Biochemist: One proline in a loop of the target has three aromatic side chains from our nanobody gathered around it. The target is a PRC-barrel domain-containing protein, possibly just one domain.

Its sequence is: MPAAFSAELSGRRVLDSRGDLLGTIVDLFIDDVGGEVLGLLLDLDHGLDPNLLPWPAFGEHLVIPTEEVASIDEDVHLNR

The starting nanobody is: EVQLVESGGGLVQAGGSLRLSCVASGIDVSTSNLAWYRQPPGNERDWVATIMTGLIGYADSVKGRFTVSRDNAKNTLYLQMNSLEPEDTATYYCWDIRRDIWGQGTLVTVSS

How do they meet?

Structural biologist: Structures and outcomes here are computed rather than measured, with each effect resting on how a predictive model rates the interface. Numbering is sequential along each chain, with no antibody scheme. Your proline is target Pro54, against the nanobody's Tyr37, Trp47 and Trp95. The nanobody's CDR2 loop covers a neighbouring hydrophobic patch, while CDR3 meets target Glu67 and Arg80. Each step mutates the working design, the best so far, and is compared with it.

Biochemist: What do I56L and Y58F do in CDR2?

Structural biologist: Ile56 only grazes target Pro56, and Tyr58 target Asn51. The pair ranks far worse, and the nanobody can no longer be placed reliably. Such slight contacts don't explain that.

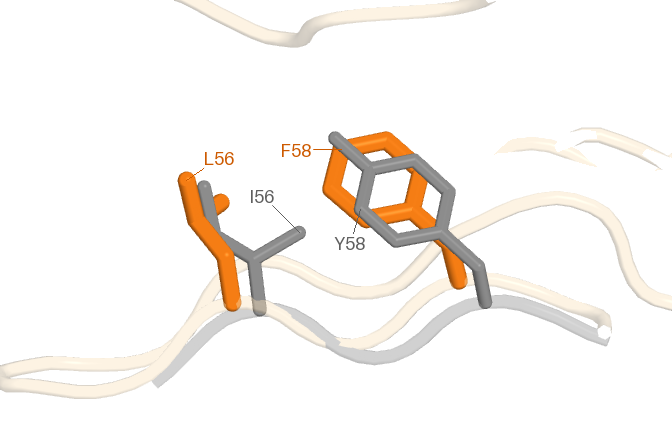
I56L and Y58F, with old side chains gray and new ones orange; target residues are blue in close-ups, though none is near enough here. Only one of the repeated predictions is pictured each time, with dashes for its possible hydrogen bonds; the text counts only contacts that most of the models share.

Biochemist: And G54S with R98Q?

Structural biologist: Gly54 brushes target Phe29, while Arg98 in CDR3 forms a salt bridge with target Glu67. Predicted binding is much weaker. Losing the positive charge may matter, as may losing glycine's backbone freedom.

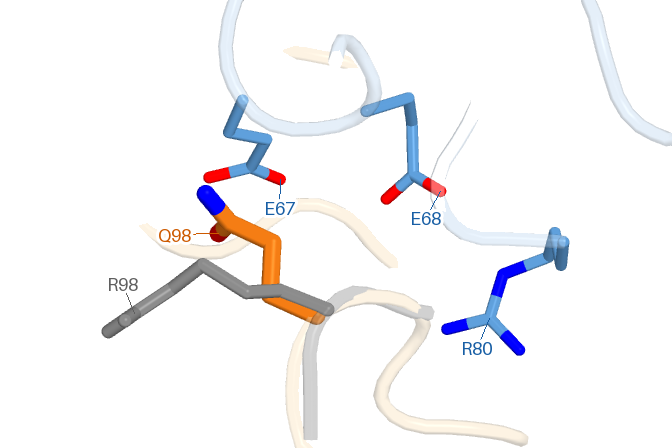
R98Q overlaid on the earlier pose, near target Glu67, Glu68 and Arg80.

Biochemist: What about N33D and G57S?

Structural biologist: Asn33 in CDR1 hydrogen-bonds to target Glu67, and Gly57 skims target Pro56. This ranks far lower. Aspartate would put one negative charge beside another, a plausible cost, although the serine could contribute.

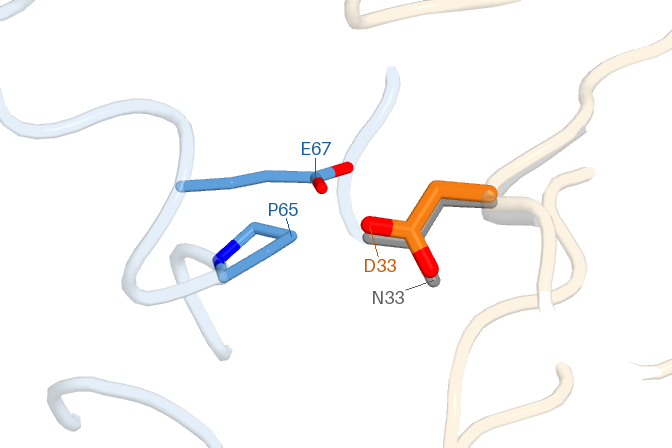
N33D on the earlier pose, with target Pro65 and Glu67.

Biochemist: Suppose it's N33Y, with D100N?

Structural biologist: Besides Asn33's hydrogen bond, that involves the salt bridge from CDR3's Asp100 to target Arg80. The variant is predicted to bind much more weakly. Tyrosine may be too bulky, and a neutral amide cannot replace the charge pairing.

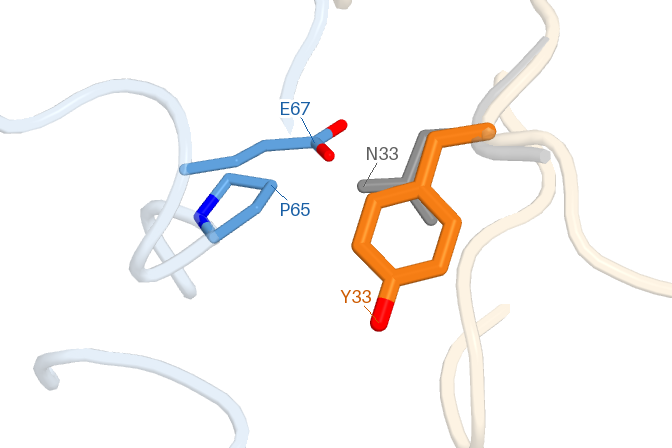
N33Y on the earlier pose, beside target Pro65 and Glu67.

Biochemist: And D100N alongside T53L?

Structural biologist: Thr53 in CDR2 rests against target Leu38, and Asp100 pairs with target Arg80. Changing both ranks far worse. The repeated D100N is a suspect, but it never appears alone.

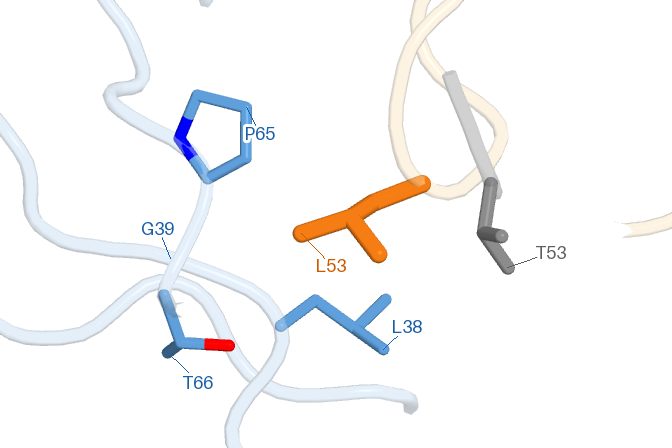
T53L on the earlier pose, near target Leu38, Pro65 and Thr66.

Biochemist: How do L55G and I97T fare?

Structural biologist: Leu55 nestles among target Phe29, Pro56, Phe58 and Val63, while Ile97 has a backbone hydrogen bond with target Arg80. Binding is predicted to be far weaker. Glycine probably leaves that hydrophobic patch uncovered; threonine's share is unknown.

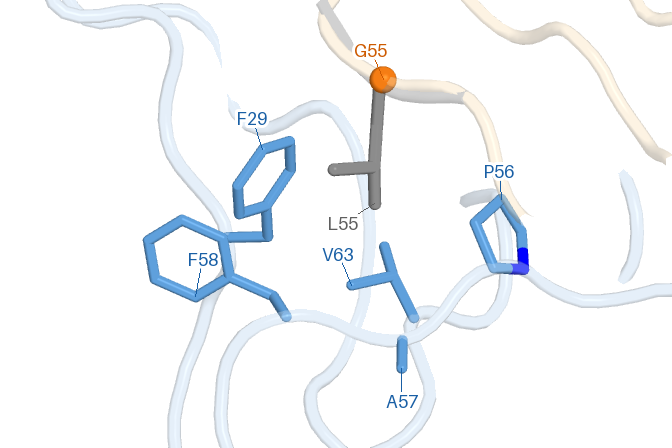
L55G on the earlier pose, among target Phe29, Pro56, Phe58 and Val63.

Biochemist: What happens with T50L and D100S?

Structural biologist: Thr50 in CDR2 lies against target Pro54 and Pro56 and hydrogen-bonds to the former's backbone; Asp100 supplies its salt bridge. The result ranks much lower. Leucine has no hydroxyl and serine no charge, so two polar links may go at once.

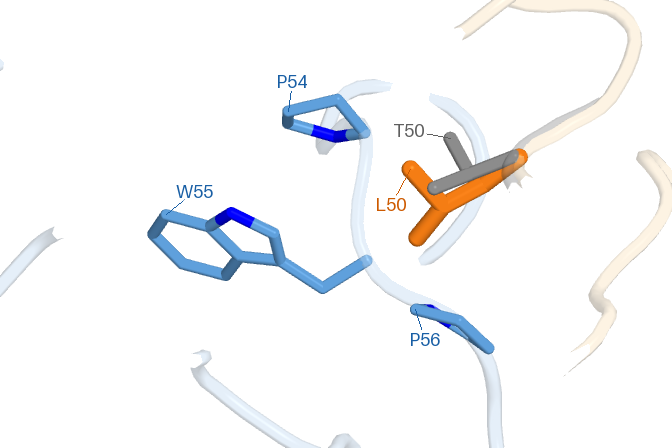
T50L on the earlier pose, against target Pro54, Trp55 and Pro56.

Biochemist: What about two aromatics, T53W and G57Y?

Structural biologist: They replace small residues, Thr53 on target Leu38 and Gly57 just reaching target Pro56. The design ranks far worse. My inference is that CDR2 lacks room for one or both rings.

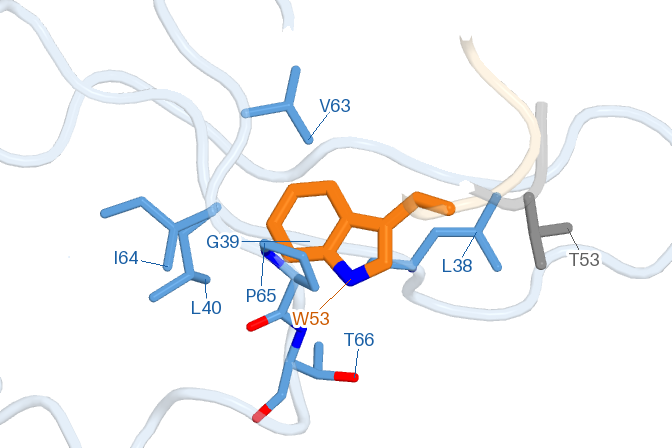
T53W on the earlier pose, with target residues including Leu38, Val63 and Pro65.

Biochemist: And M52F with I97L?

Structural biologist: Met52 lies across target Pro56, Val63 and Pro65, and Ile97 has its backbone link to target Arg80. Predicted binding is far weaker. Both positions stay hydrophobic, so shape may be the issue: a rigid ring might not fit where flexible methionine does.

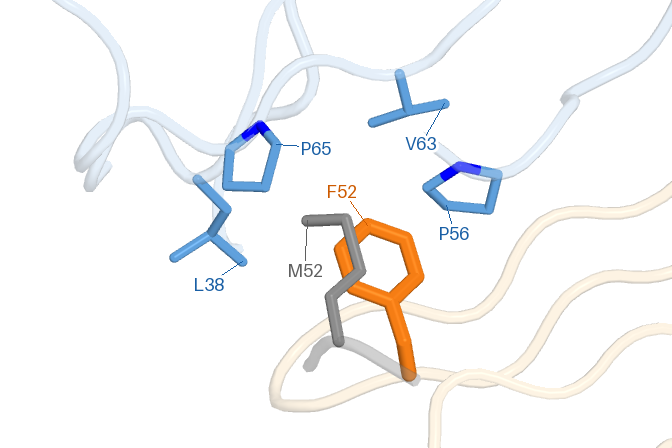
M52F with target Leu38, Pro56, Val63 and Pro65.

Biochemist: Where do T53F and I97D land?

Structural biologist: The original residues touch target Leu38 and Arg80, respectively. This step ranks far lower. Aspartate would sit near target Glu67 and Glu68, which may repel it, and phenylalanine may crowd CDR2.

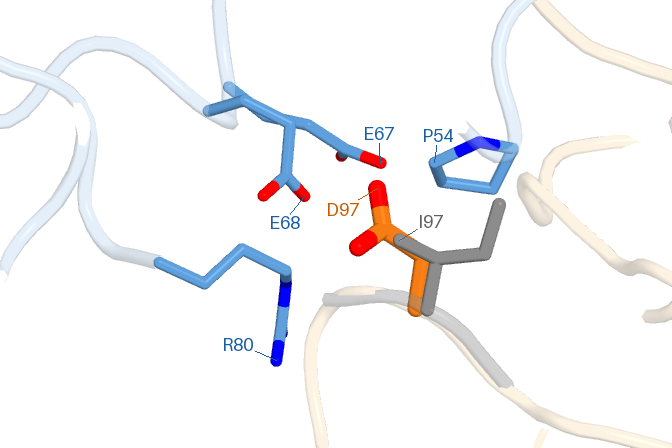
I97D on the earlier pose, near target Pro54, Glu67, Glu68 and Arg80.

Biochemist: What if T50L comes with A59S?

Structural biologist: Thr50 holds the backbone of target Pro54, whereas Ala59 hardly reaches target Asn51. The pair ranks much worse. Asp100 is intact this time, which adds to the suspicion that Thr50 matters, without isolating it.

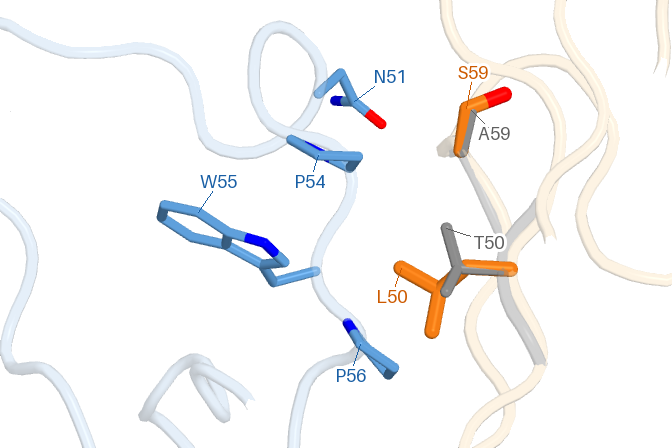
T50L and A59S on the earlier pose, with target Asn51, Pro54, Trp55 and Pro56.

Biochemist: How about I97N and D100Y, both in CDR3?

Structural biologist: Both old residues engage target Arg80, by backbone hydrogen bond and salt bridge. The variant is expected to bind far more weakly, perhaps because it gives up a hydrophobic side chain and a charge together.

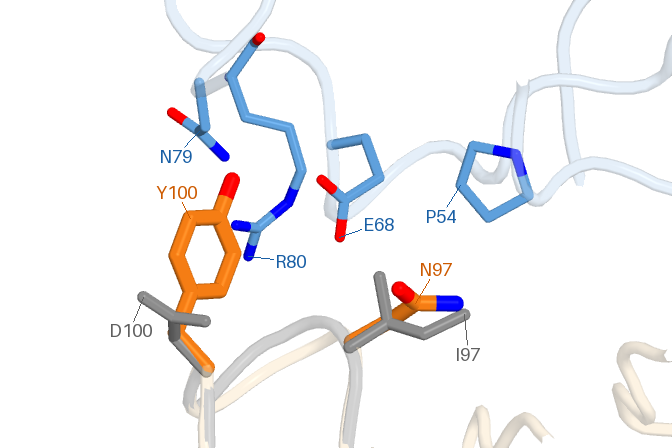
I97N and D100Y on the earlier pose, near target Pro54, Glu68, Asn79 and Arg80.

Biochemist: And smaller residues, T53S and D100G?

Structural biologist: These positions contact target Leu38 and Arg80. Trimming them ranks far lower. Serine lacks a methyl group that may help packing, while glycine removes the charge and could loosen CDR3.

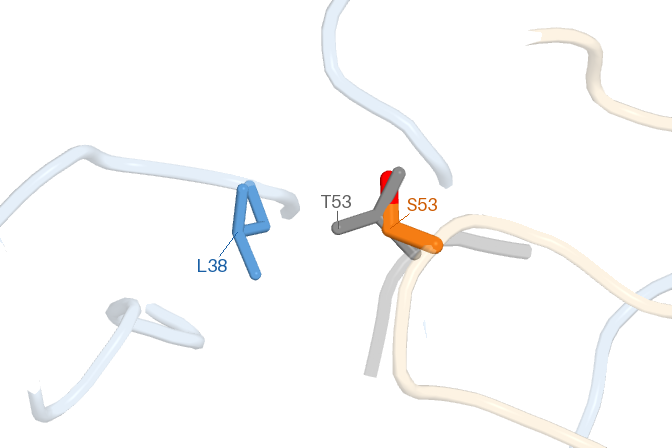
T53S on the earlier pose, beside target Leu38.

Biochemist: What comes of N33G with L55R?

Structural biologist: Asn33 bonds to target Glu67, and Leu55 covers the hydrophobic patch. Modelled binding is much weaker. Burying a charge in that patch is probably costly, and glycine has no side chain to keep the hydrogen bond.

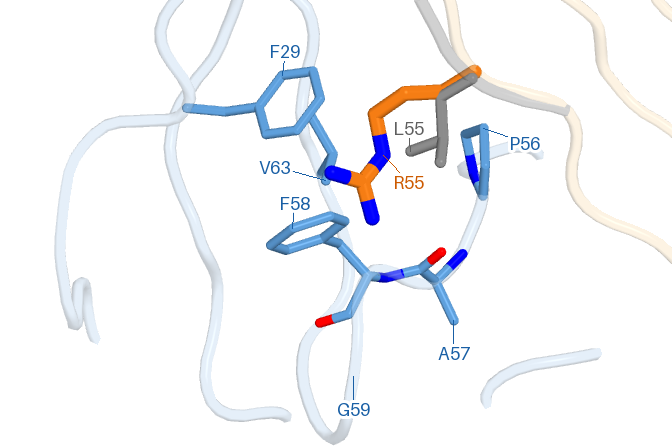
L55R on the earlier pose, among target Phe29, Pro56, Phe58 and Val63.

Biochemist: And T50Y with A59T?

Structural biologist: Thr50 sits against the target's proline loop, with Ala59 at the fringe by target Asn51. This ranks far worse, so the starting sequence is still the working design. Tyrosine has a hydroxyl, but probably holds it too far out to stand in for threonine's.

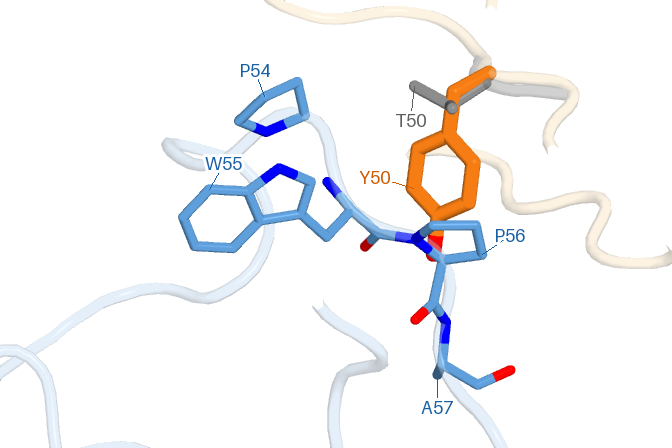
T50Y on the earlier pose, against target Pro54, Trp55, Pro56 and Ala57.

Biochemist: What do I56V and A59E do?

Structural biologist: Ile56 and Ala59 make only glancing contact with target Pro56 and Asn51, respectively. The pair ranks better and becomes the working design. Val56 remains marginal, but Glu59 now lies against target Asn51. Its longer reach may explain the gain, though the two mutations aren't separated.

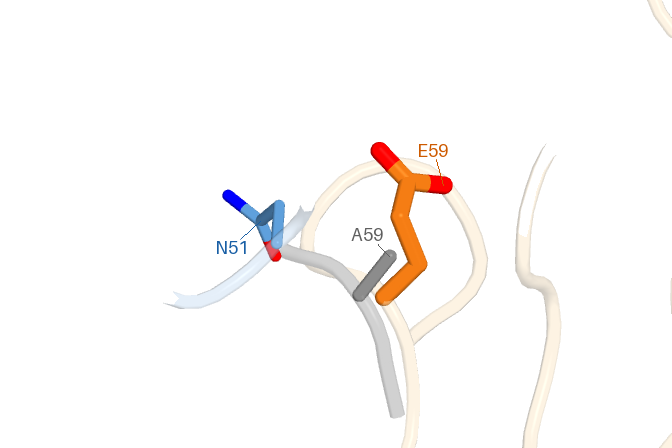
A59E beside target Asn51.

Biochemist: From there, what about T53I and L55F?

Structural biologist: Thr53 meets target Leu38, and Leu55 still sits among target Phe29, Pro56, Phe58 and Val63. The variant ranks much lower and is dropped. Both replacements are larger, which suggests that fit limits what this patch accepts.

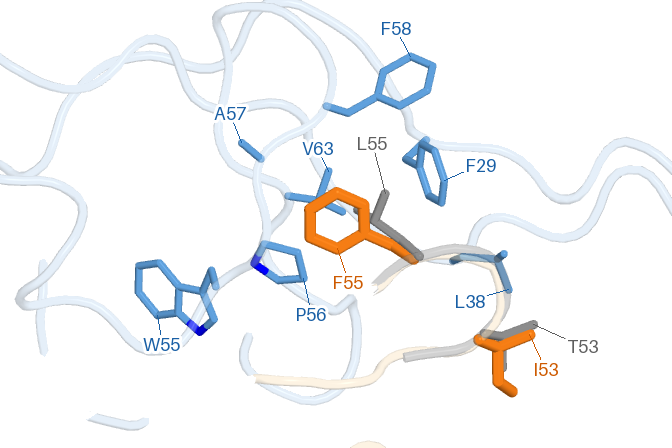
T53I and L55F on the earlier pose, with target Phe29, Leu38, Pro56, Phe58 and Val63.

Biochemist: And V56I with I97F?

Structural biologist: Val56 grazes target Pro56. Ile97 has its backbone bond to target Arg80 and, in this design, touches target Glu68. The variant is predicted to bind more tightly, and both mutations carry forward. The restored Ile56 stays peripheral, while Phe97 spreads over target Pro54, Pro65, Glu67 and Glu68. The backbone bond goes, as does Trp95's contact with target Pro54. The ring's broader packing plausibly outweighs those losses, though it isn't tested alone.

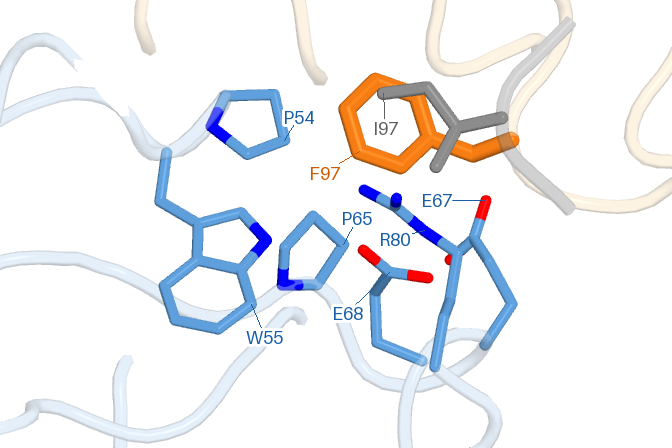
I97F among target Pro54, Pro65, Glu67, Glu68 and Arg80.

Biochemist: How do G57A and F97M compare?

Structural biologist: Gly57 skims target Pro56, and Phe97 spans those target prolines and glutamates. Predicted binding is far weaker, so the working design stays. Methionine may not reproduce the ring's flat surface, or alanine may strain CDR2.

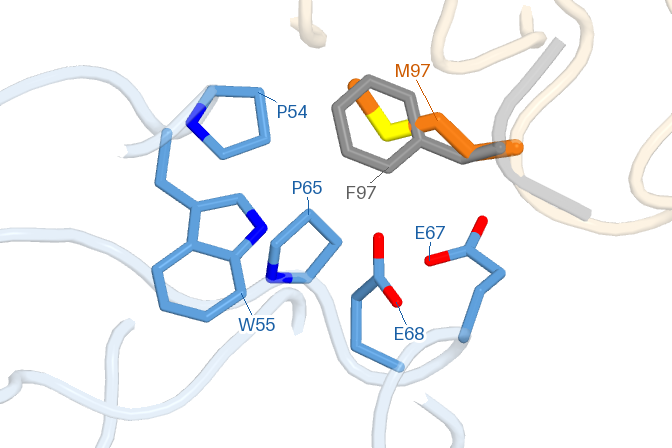
F97M with target Pro54, Trp55, Pro65, Glu67 and Glu68.

Biochemist: Which design comes out best overall?

Structural biologist: The one carrying A59E and I97F, with position 56 back at isoleucine. It ranks far better than the start, and its predicted interface is moderately confident.

Its sequence is: EVQLVESGGGLVQAGGSLRLSCVASGIDVSTSNLAWYRQPPGNERDWVATIMTGLIGYEDSVKGRFTVSRDNAKNTLYLQMNSLEPEDTATYYCWDFRRDIWGQGTLVTVSS

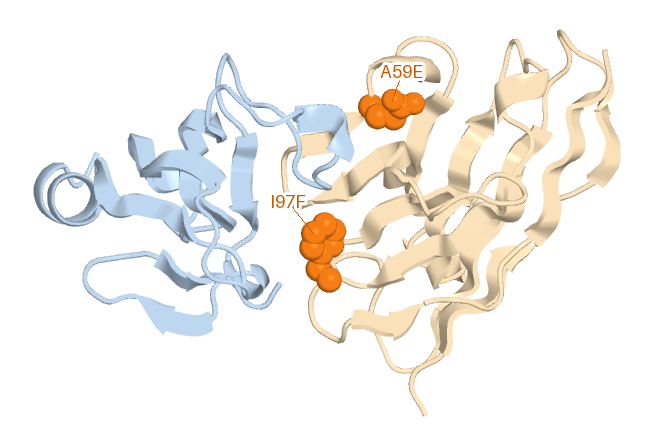
The final complex, with the target pale blue, the nanobody pale orange and the side chains changed by A59E and I97F as orange spheres.

Biochemist: So what does this target want from a binder?

Structural biologist: Every rejected variant has two mutations and lacks a reliable placement, so the needs of single positions are inferences. The predictions favor aromatics around target Pro54: the nanobody's Tyr37, Trp47 and Phe97. They favor keeping Met52, Thr53 and Leu55 on the hydrophobic patch, with Thr50's small hydroxyl-bearing side chain at the loop backbone. At the polar edges, Asn33 and Arg98 meet target Glu67, Glu59 and Asp60 meet target Asn51, and Trp95 lies against target Arg80.

They also favor retaining the nanobody's Gly57 and Asp100, although the latter's salt bridge is absent from the final model. On the binder, they argue against acids at 33 or 97, resizing 50, 52, 53 or 55, and putting charge into the hydrophobic patch. The favored pattern preserves the snug centre of CDR2 and extends contact beside it, with a longer side chain at 59 and an aromatic ring at 97.